# Nanobody variants against an mRNA interferase

Target, an mRNA interferase: MSMSLLRRGQIVLVSFDPTVGSEARKTRPAVVVSNNAANSVAARSSQATITVLPVTSNTARVLPFQVLLPTDATGLDRDSKAQAEQVRTISVTRVIRPVGWVPAELMGAIDEALRVHLSL

Starting nanobody: EVQLVESGGRLVRTGGSLRLSCAASGYTSNTGFSGWFRQAPGKEREVVAAIIIRGSYTWYADSVKGRFTISRDNAKNTVYLQMNSLKPEDTAVYYCARKERIPGNYLDSEEYDYWGQGTQVTVSS

The site on the target combines a short strand (Gln66 to Leu68), a helical stretch (Glu105 to Ala113) and surrounding residues that include Val62, Pro70 and Asp72. The binder's CDR3 loop meets both strand and helix, its CDR2 touches the area around target Pro70 and Glu105, and its framework Lys65 forms a salt bridge with target Asp72.

Residues are numbered sequentially along each chain, not by an antibody scheme. All structures and binding changes here are computed predictions, not measurements. Each mutant carries one swap and is compared with the template, the best design up to that point, beginning with the starting nanobody.

## 1. G104H

Binder Gly104, in CDR3, hydrogen-bonds through its backbone to the backbone of target Gln66 and Leu68. With histidine in its place, the mutant comes out far behind in the prediction. No reliable bound arrangement emerges, so new contacts cannot be assigned. Backbone pairing brings two chains very close, and there may be no room for an imidazole ring.

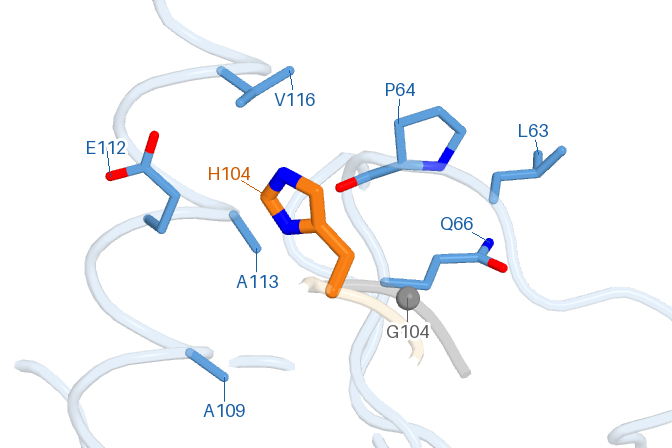
G104H near target Pro64, Gln66 and Ala113, with the old side chain in gray, the new one in orange and target residues in blue. Only one of the repeated predictions is pictured each time, with dashes for its possible hydrogen bonds; the text counts only contacts that most of the models share.

## 2. G104T

Threonine, small and branched at its beta carbon, replaces the same glycine beside target Gln66 and Leu68. Predicted binding is greatly reduced, and the nanobody's placement becomes uncertain. Branching next to the main chain could crowd the target strand or restrict the shape of the loop.

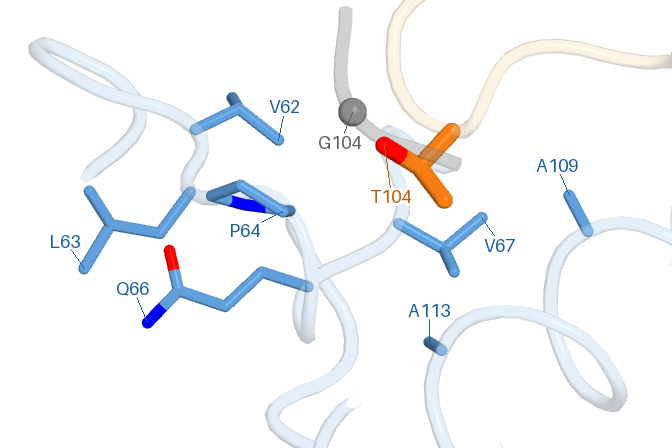
G104T, shown with target Val62, Gln66 and Val67.

## 3. G104N

This swap puts asparagine where binder Gly104 pairs with the target strand. The result is a much poorer predicted binder, with no dependable model of the complex. Asparagine can often adopt backbone angles otherwise typical of glycine, so the loss hints that lack of space matters here, whatever flexibility contributes.

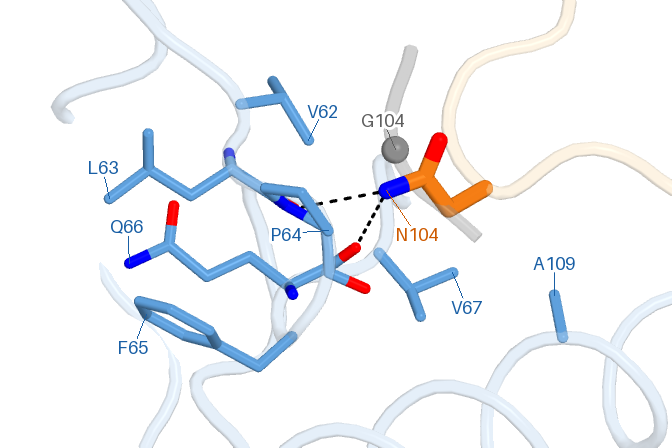
G104N beside the target segment from Val62 to Val67.

## 4. I102L

Binder Ile102, in CDR3, rests against Ala109 of the target helix and is exchanged for its isomer, leucine. The swap is computed to be strongly favorable, and this mutant becomes the template.

Leu102 keeps the contact with target Ala109 and also reaches Gly108, while binder Asn105 gains a contact with target Leu68. Glycine and alanine leave a flat patch on a helix. Leucine, which branches one carbon farther out than isoleucine, probably covers that patch better and may let the neighboring part of CDR3 settle closer.

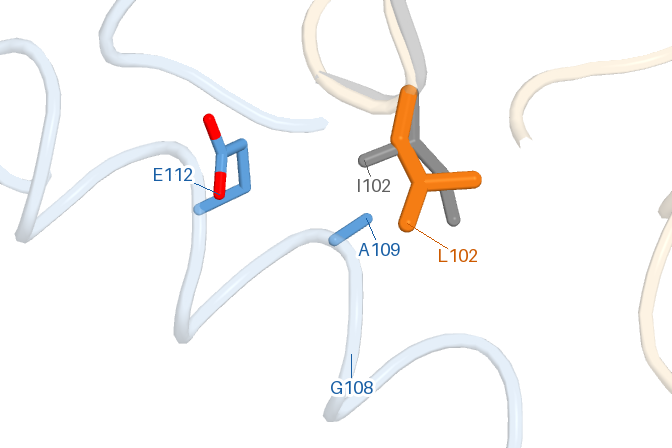
I102L with target Gly108, Ala109 and Glu112.

## 5. G104F

On the template carrying Leu102, phenylalanine replaces binder Gly104, the backbone partner of target Gln66 and Leu68. This mutant falls far behind in the prediction and has no well-defined position on the target. Although the site offers hydrophobic surface, the ring seems unable to use it while the backbones stay paired.

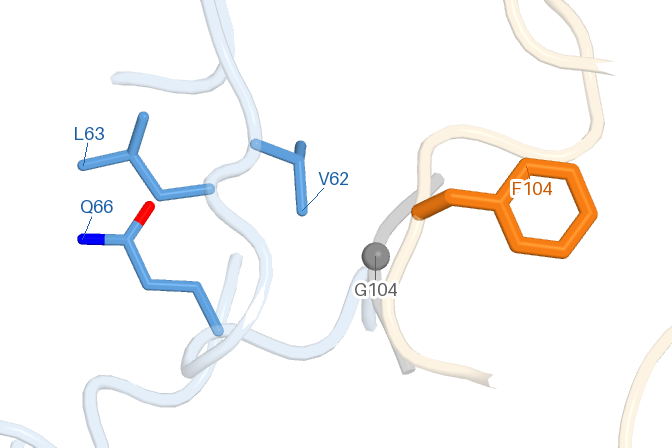
G104F with target Val62, Leu63 and Gln66.

## 6. I52Y

In CDR2, binder Ile52 lies against target Glu105. Changing it to tyrosine gives a poorer predicted binder. Tyr52 touches the same glutamate, and its hydroxyl gains no hydrogen bond to the target. The contacts do not explain the loss, though the larger ring may be harder to accommodate.

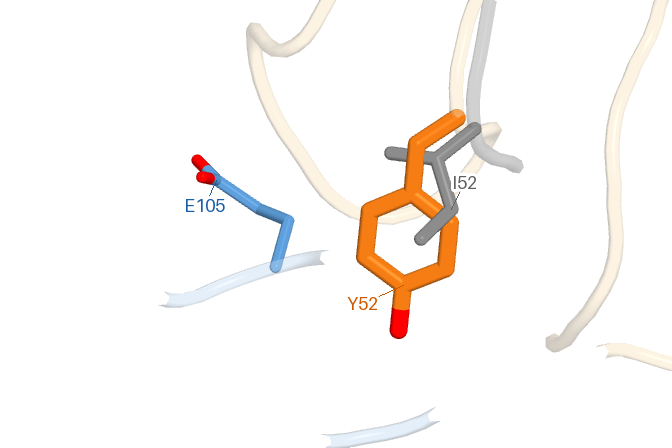
I52Y next to target Glu105.

## 7. Y57M

Binder Tyr57, also in CDR2, spreads across target Ala73, Pro103, Glu105 and Leu106. With methionine here, predicted binding is reduced. Met57 still touches target Pro103 and Leu106, but it loses Ala73, and a backbone hydrogen bond takes the place of packing against Glu105. A thin, flexible chain probably covers this broad, mostly nonpolar patch less well than a ring.

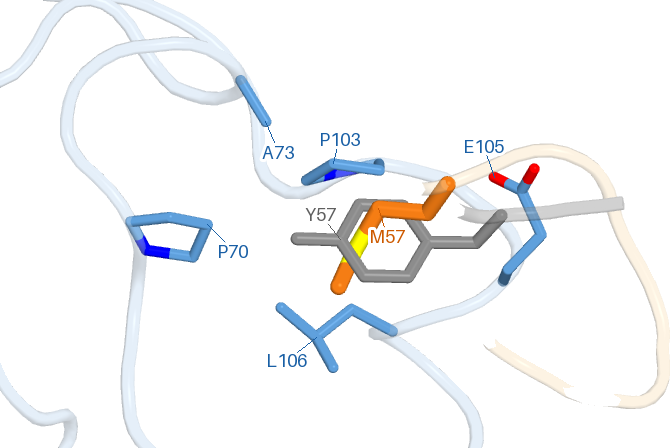
Y57M among target Ala73, Pro103, Glu105 and Leu106.

## 8. N105F

Binder Asn105, in CDR3, contacts target Val62 and Leu68 and is swapped for phenylalanine. The change is computed to be highly unfavorable, leaving no trustworthy bound structure. Both target neighbors are hydrophobic, but the space beside them may suit the particular size and shape of asparagine.

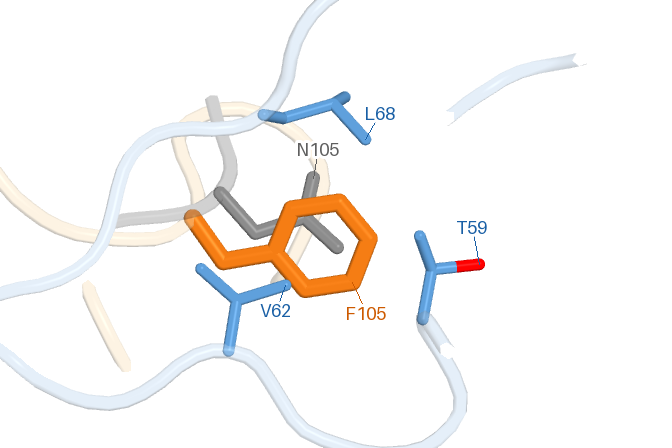
N105F with target Thr59, Val62 and Leu68.

## 9. G104Y

Tyrosine takes the place of binder Gly104 at its main-chain link to target Gln66 and Leu68. Predicted binding is sharply reduced, and where the nanobody sits is left unresolved. As with phenylalanine, bulk is the likely obstacle, and an added hydroxyl would not relieve it.

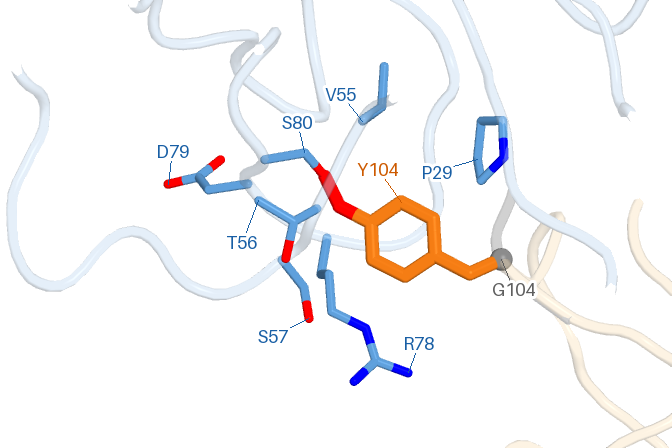
G104Y, with the template overlaid on the mutant's pose, near target Val55, Ser57 and Asp79.

## 10. R101P

Binder Arg101, in CDR3, only grazes target Pro64. The proline mutant comes out far behind in the prediction and cannot be placed reliably. Losing so light a contact hardly accounts for this. Proline restricts the backbone and removes its amide hydrogen, which could distort the stretch of CDR3 that follows and meets the target.

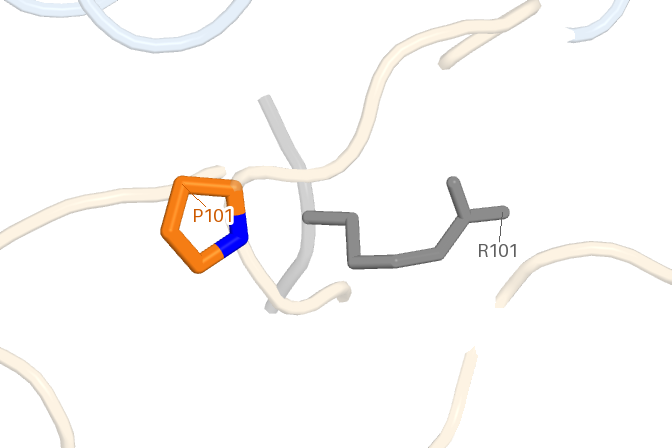
R101P, with the template overlaid on the mutant's pose and no target residue close enough to draw.

## 11. G104A

Alanine adds just a methyl group to binder Gly104, opposite the backbone of target Gln66 and Leu68. This is a far poorer predicted binder, again without a credible bound arrangement. Large side chains are therefore not the only problem. The position apparently has no room even for a beta carbon, or needs a backbone conformation that only glycine adopts easily.

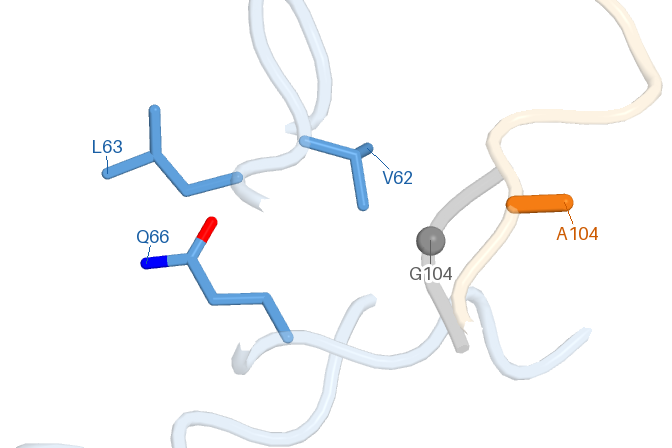
G104A near target Val62, Leu63 and Gln66.

## 12. W59D

Binder Trp59, in CDR2, leans on target Pro70. Replacing it with aspartate is computed to be unfavorable. Asp59 hardly reaches the proline, and binder Tyr106 loses its own contact there, although binder Tyr57 gains a backbone hydrogen bond to target Glu105. Aromatic faces pack well against proline rings, and a short, charged side chain is probably a poor substitute.

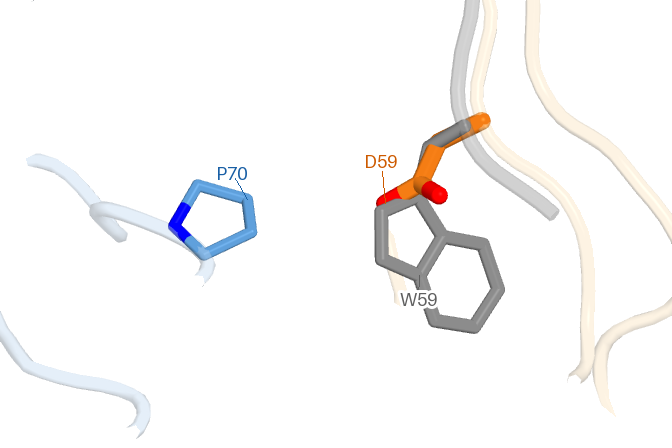
W59D beside target Pro70.

## 13. N105S

Serine shortens the polar side chain of binder Asn105, which sits against target Val62 and Leu68. Predicted binding is greatly reduced. Ser105 touches the same residues, but binder Tyr106 loses contact with target Pro70, a change that only partly explains so large a drop. Since both a larger and a smaller residue fare badly, asparagine may help set the local shape of CDR3.

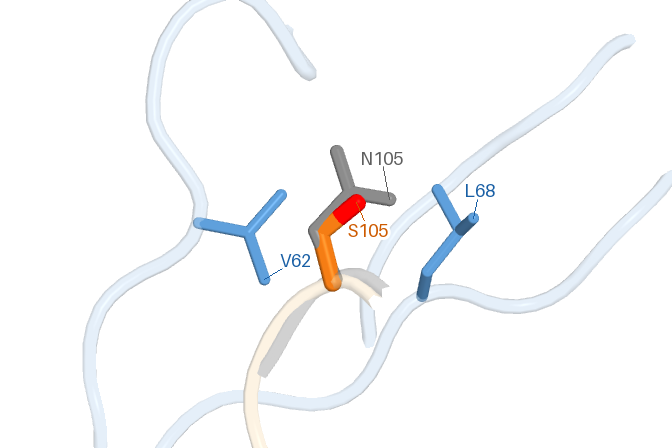
N105S with target Val62 and Leu68.

## 14. Y57E

Glutamate replaces the ring of binder Tyr57 over target Ala73, Pro103, Glu105 and Leu106. The mutant lands far behind in the prediction, with its binding geometry in doubt. Like methionine, glutamate gives up the aromatic surface. It would also bring a negative charge to a largely nonpolar patch beside target Glu105, which may explain the heavier loss.

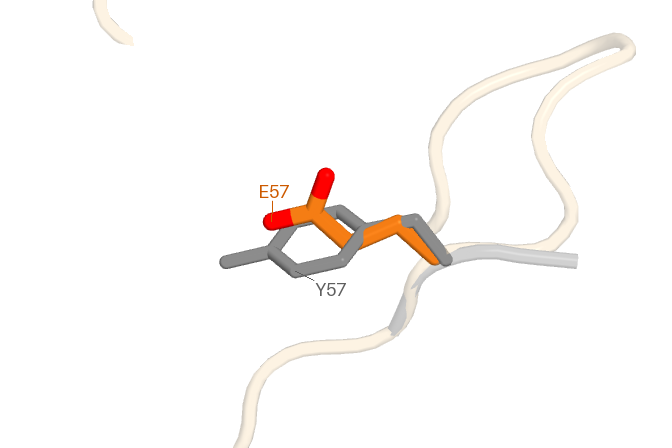
Y57E, with the template superimposed on the mutant's pose and no target residue within drawing range.

## 15. Y106F

Binder Tyr106, in CDR3, lies against target Leu68 and Pro70, and the swap to phenylalanine removes only its hydroxyl. Predicted binding is improved, and the template now carries both Leu102 and Phe106.

The ring keeps the same partners, so the contacts alone do not show why. One plausible reason is that these nonpolar side chains offer a hydroxyl no hydrogen bond in return for the water it sheds. Phenylalanine would keep the packing without that cost.

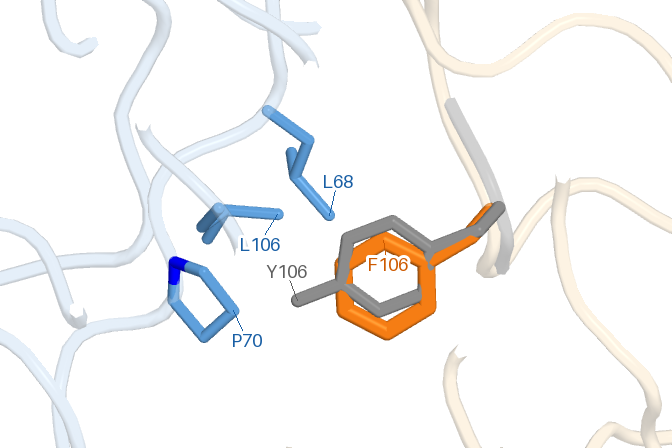
Y106F with target Leu68, Pro70 and Leu106.

## 16. G104I

In the updated template, isoleucine replaces binder Gly104 where it bonds to the backbone of target Gln66 and Leu68. The swap is computed to be very unfavorable and yields no convincing complex. Hydrophobic isoleucine fares like polar threonine, which suggests that the constraint is one of geometry more than polarity.

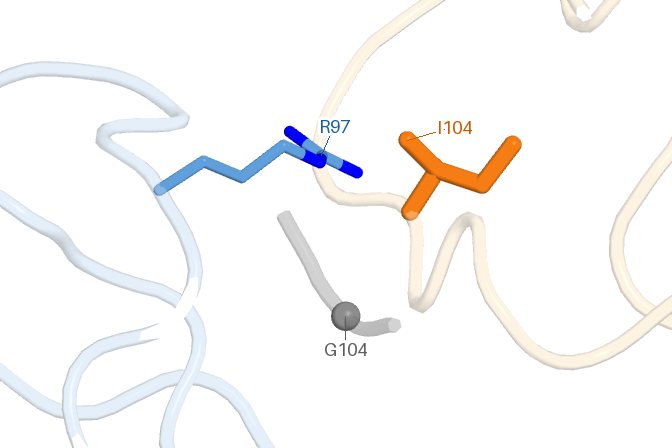
G104I near target Arg97, with the template overlaid on the mutant's pose.

## 17. P103W

Binder Pro103, in CDR3, sits against Glu112 and Ala113 of the target helix. Tryptophan here makes a much poorer predicted binder. Trp103 keeps those contacts and adds target Pro64, but binder Leu102 no longer reaches target Gly108. The bulky ring may shift the loop along the helix, and the loss of proline's rigidity may add to the cost.

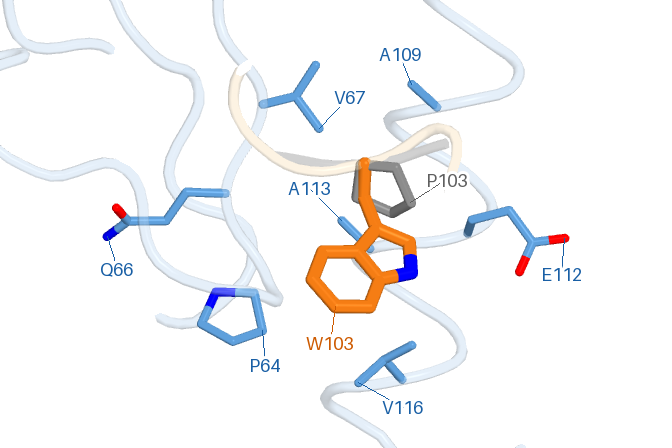
P103W among target Pro64, Glu112 and Ala113.

## The best design

The top-ranked variant combines I102L and Y106F. It is a far better predicted binder than the starting nanobody, and its interface is modelled with confidence.

Its sequence: EVQLVESGGRLVRTGGSLRLSCAASGYTSNTGFSGWFRQAPGKEREVVAAIIIRGSYTWYADSVKGRFTISRDNAKNTVYLQMNSLKPEDTAVYYCARKERLPGNFLDSEEYDYWGQGTQVTVSS

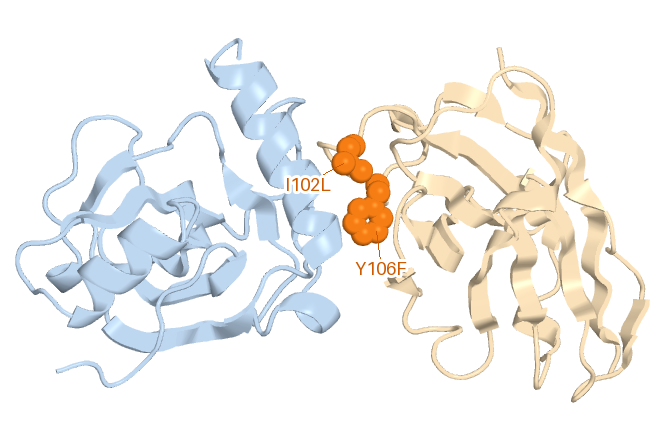
The whole final complex, with the target in pale blue, the binder in pale orange and the side chains from I102L and Y106F as orange spheres.

## What this target wants from a binder

The predictions favor a CDR3 that pairs its backbone with target Gln66 and Leu68 through binder Gly104. Every replacement tried there, from alanine to tyrosine, is strongly unfavorable. On the helix side, they favor binder Leu102 over the flat surface of target Gly108 and Ala109, and compact binder Pro103 against target Glu112 and Ala113. Around target Leu68, they favor asparagine at binder position 105 and a ring without a hydroxyl at 106.

In CDR2, aromatic residues are preferred on the nonpolar patches: binder Tyr57 against target Ala73, Pro103 and Leu106, and binder Trp59 against target Pro70. At binder position 52, isoleucine ranks above tyrosine. Binder Ser56, Lys65 and Leu107 contact target Glu105, Asp72 and Leu68 respectively, but no mutant tests their importance.

The predictions argue against a side chain at binder position 104, proline at 101, tryptophan at 103, resizing 105, and acidic residues at 57 or 59. What they reward is modest adjustment of nonpolar shape on either side of the backbone pairing, with the pairing itself left intact.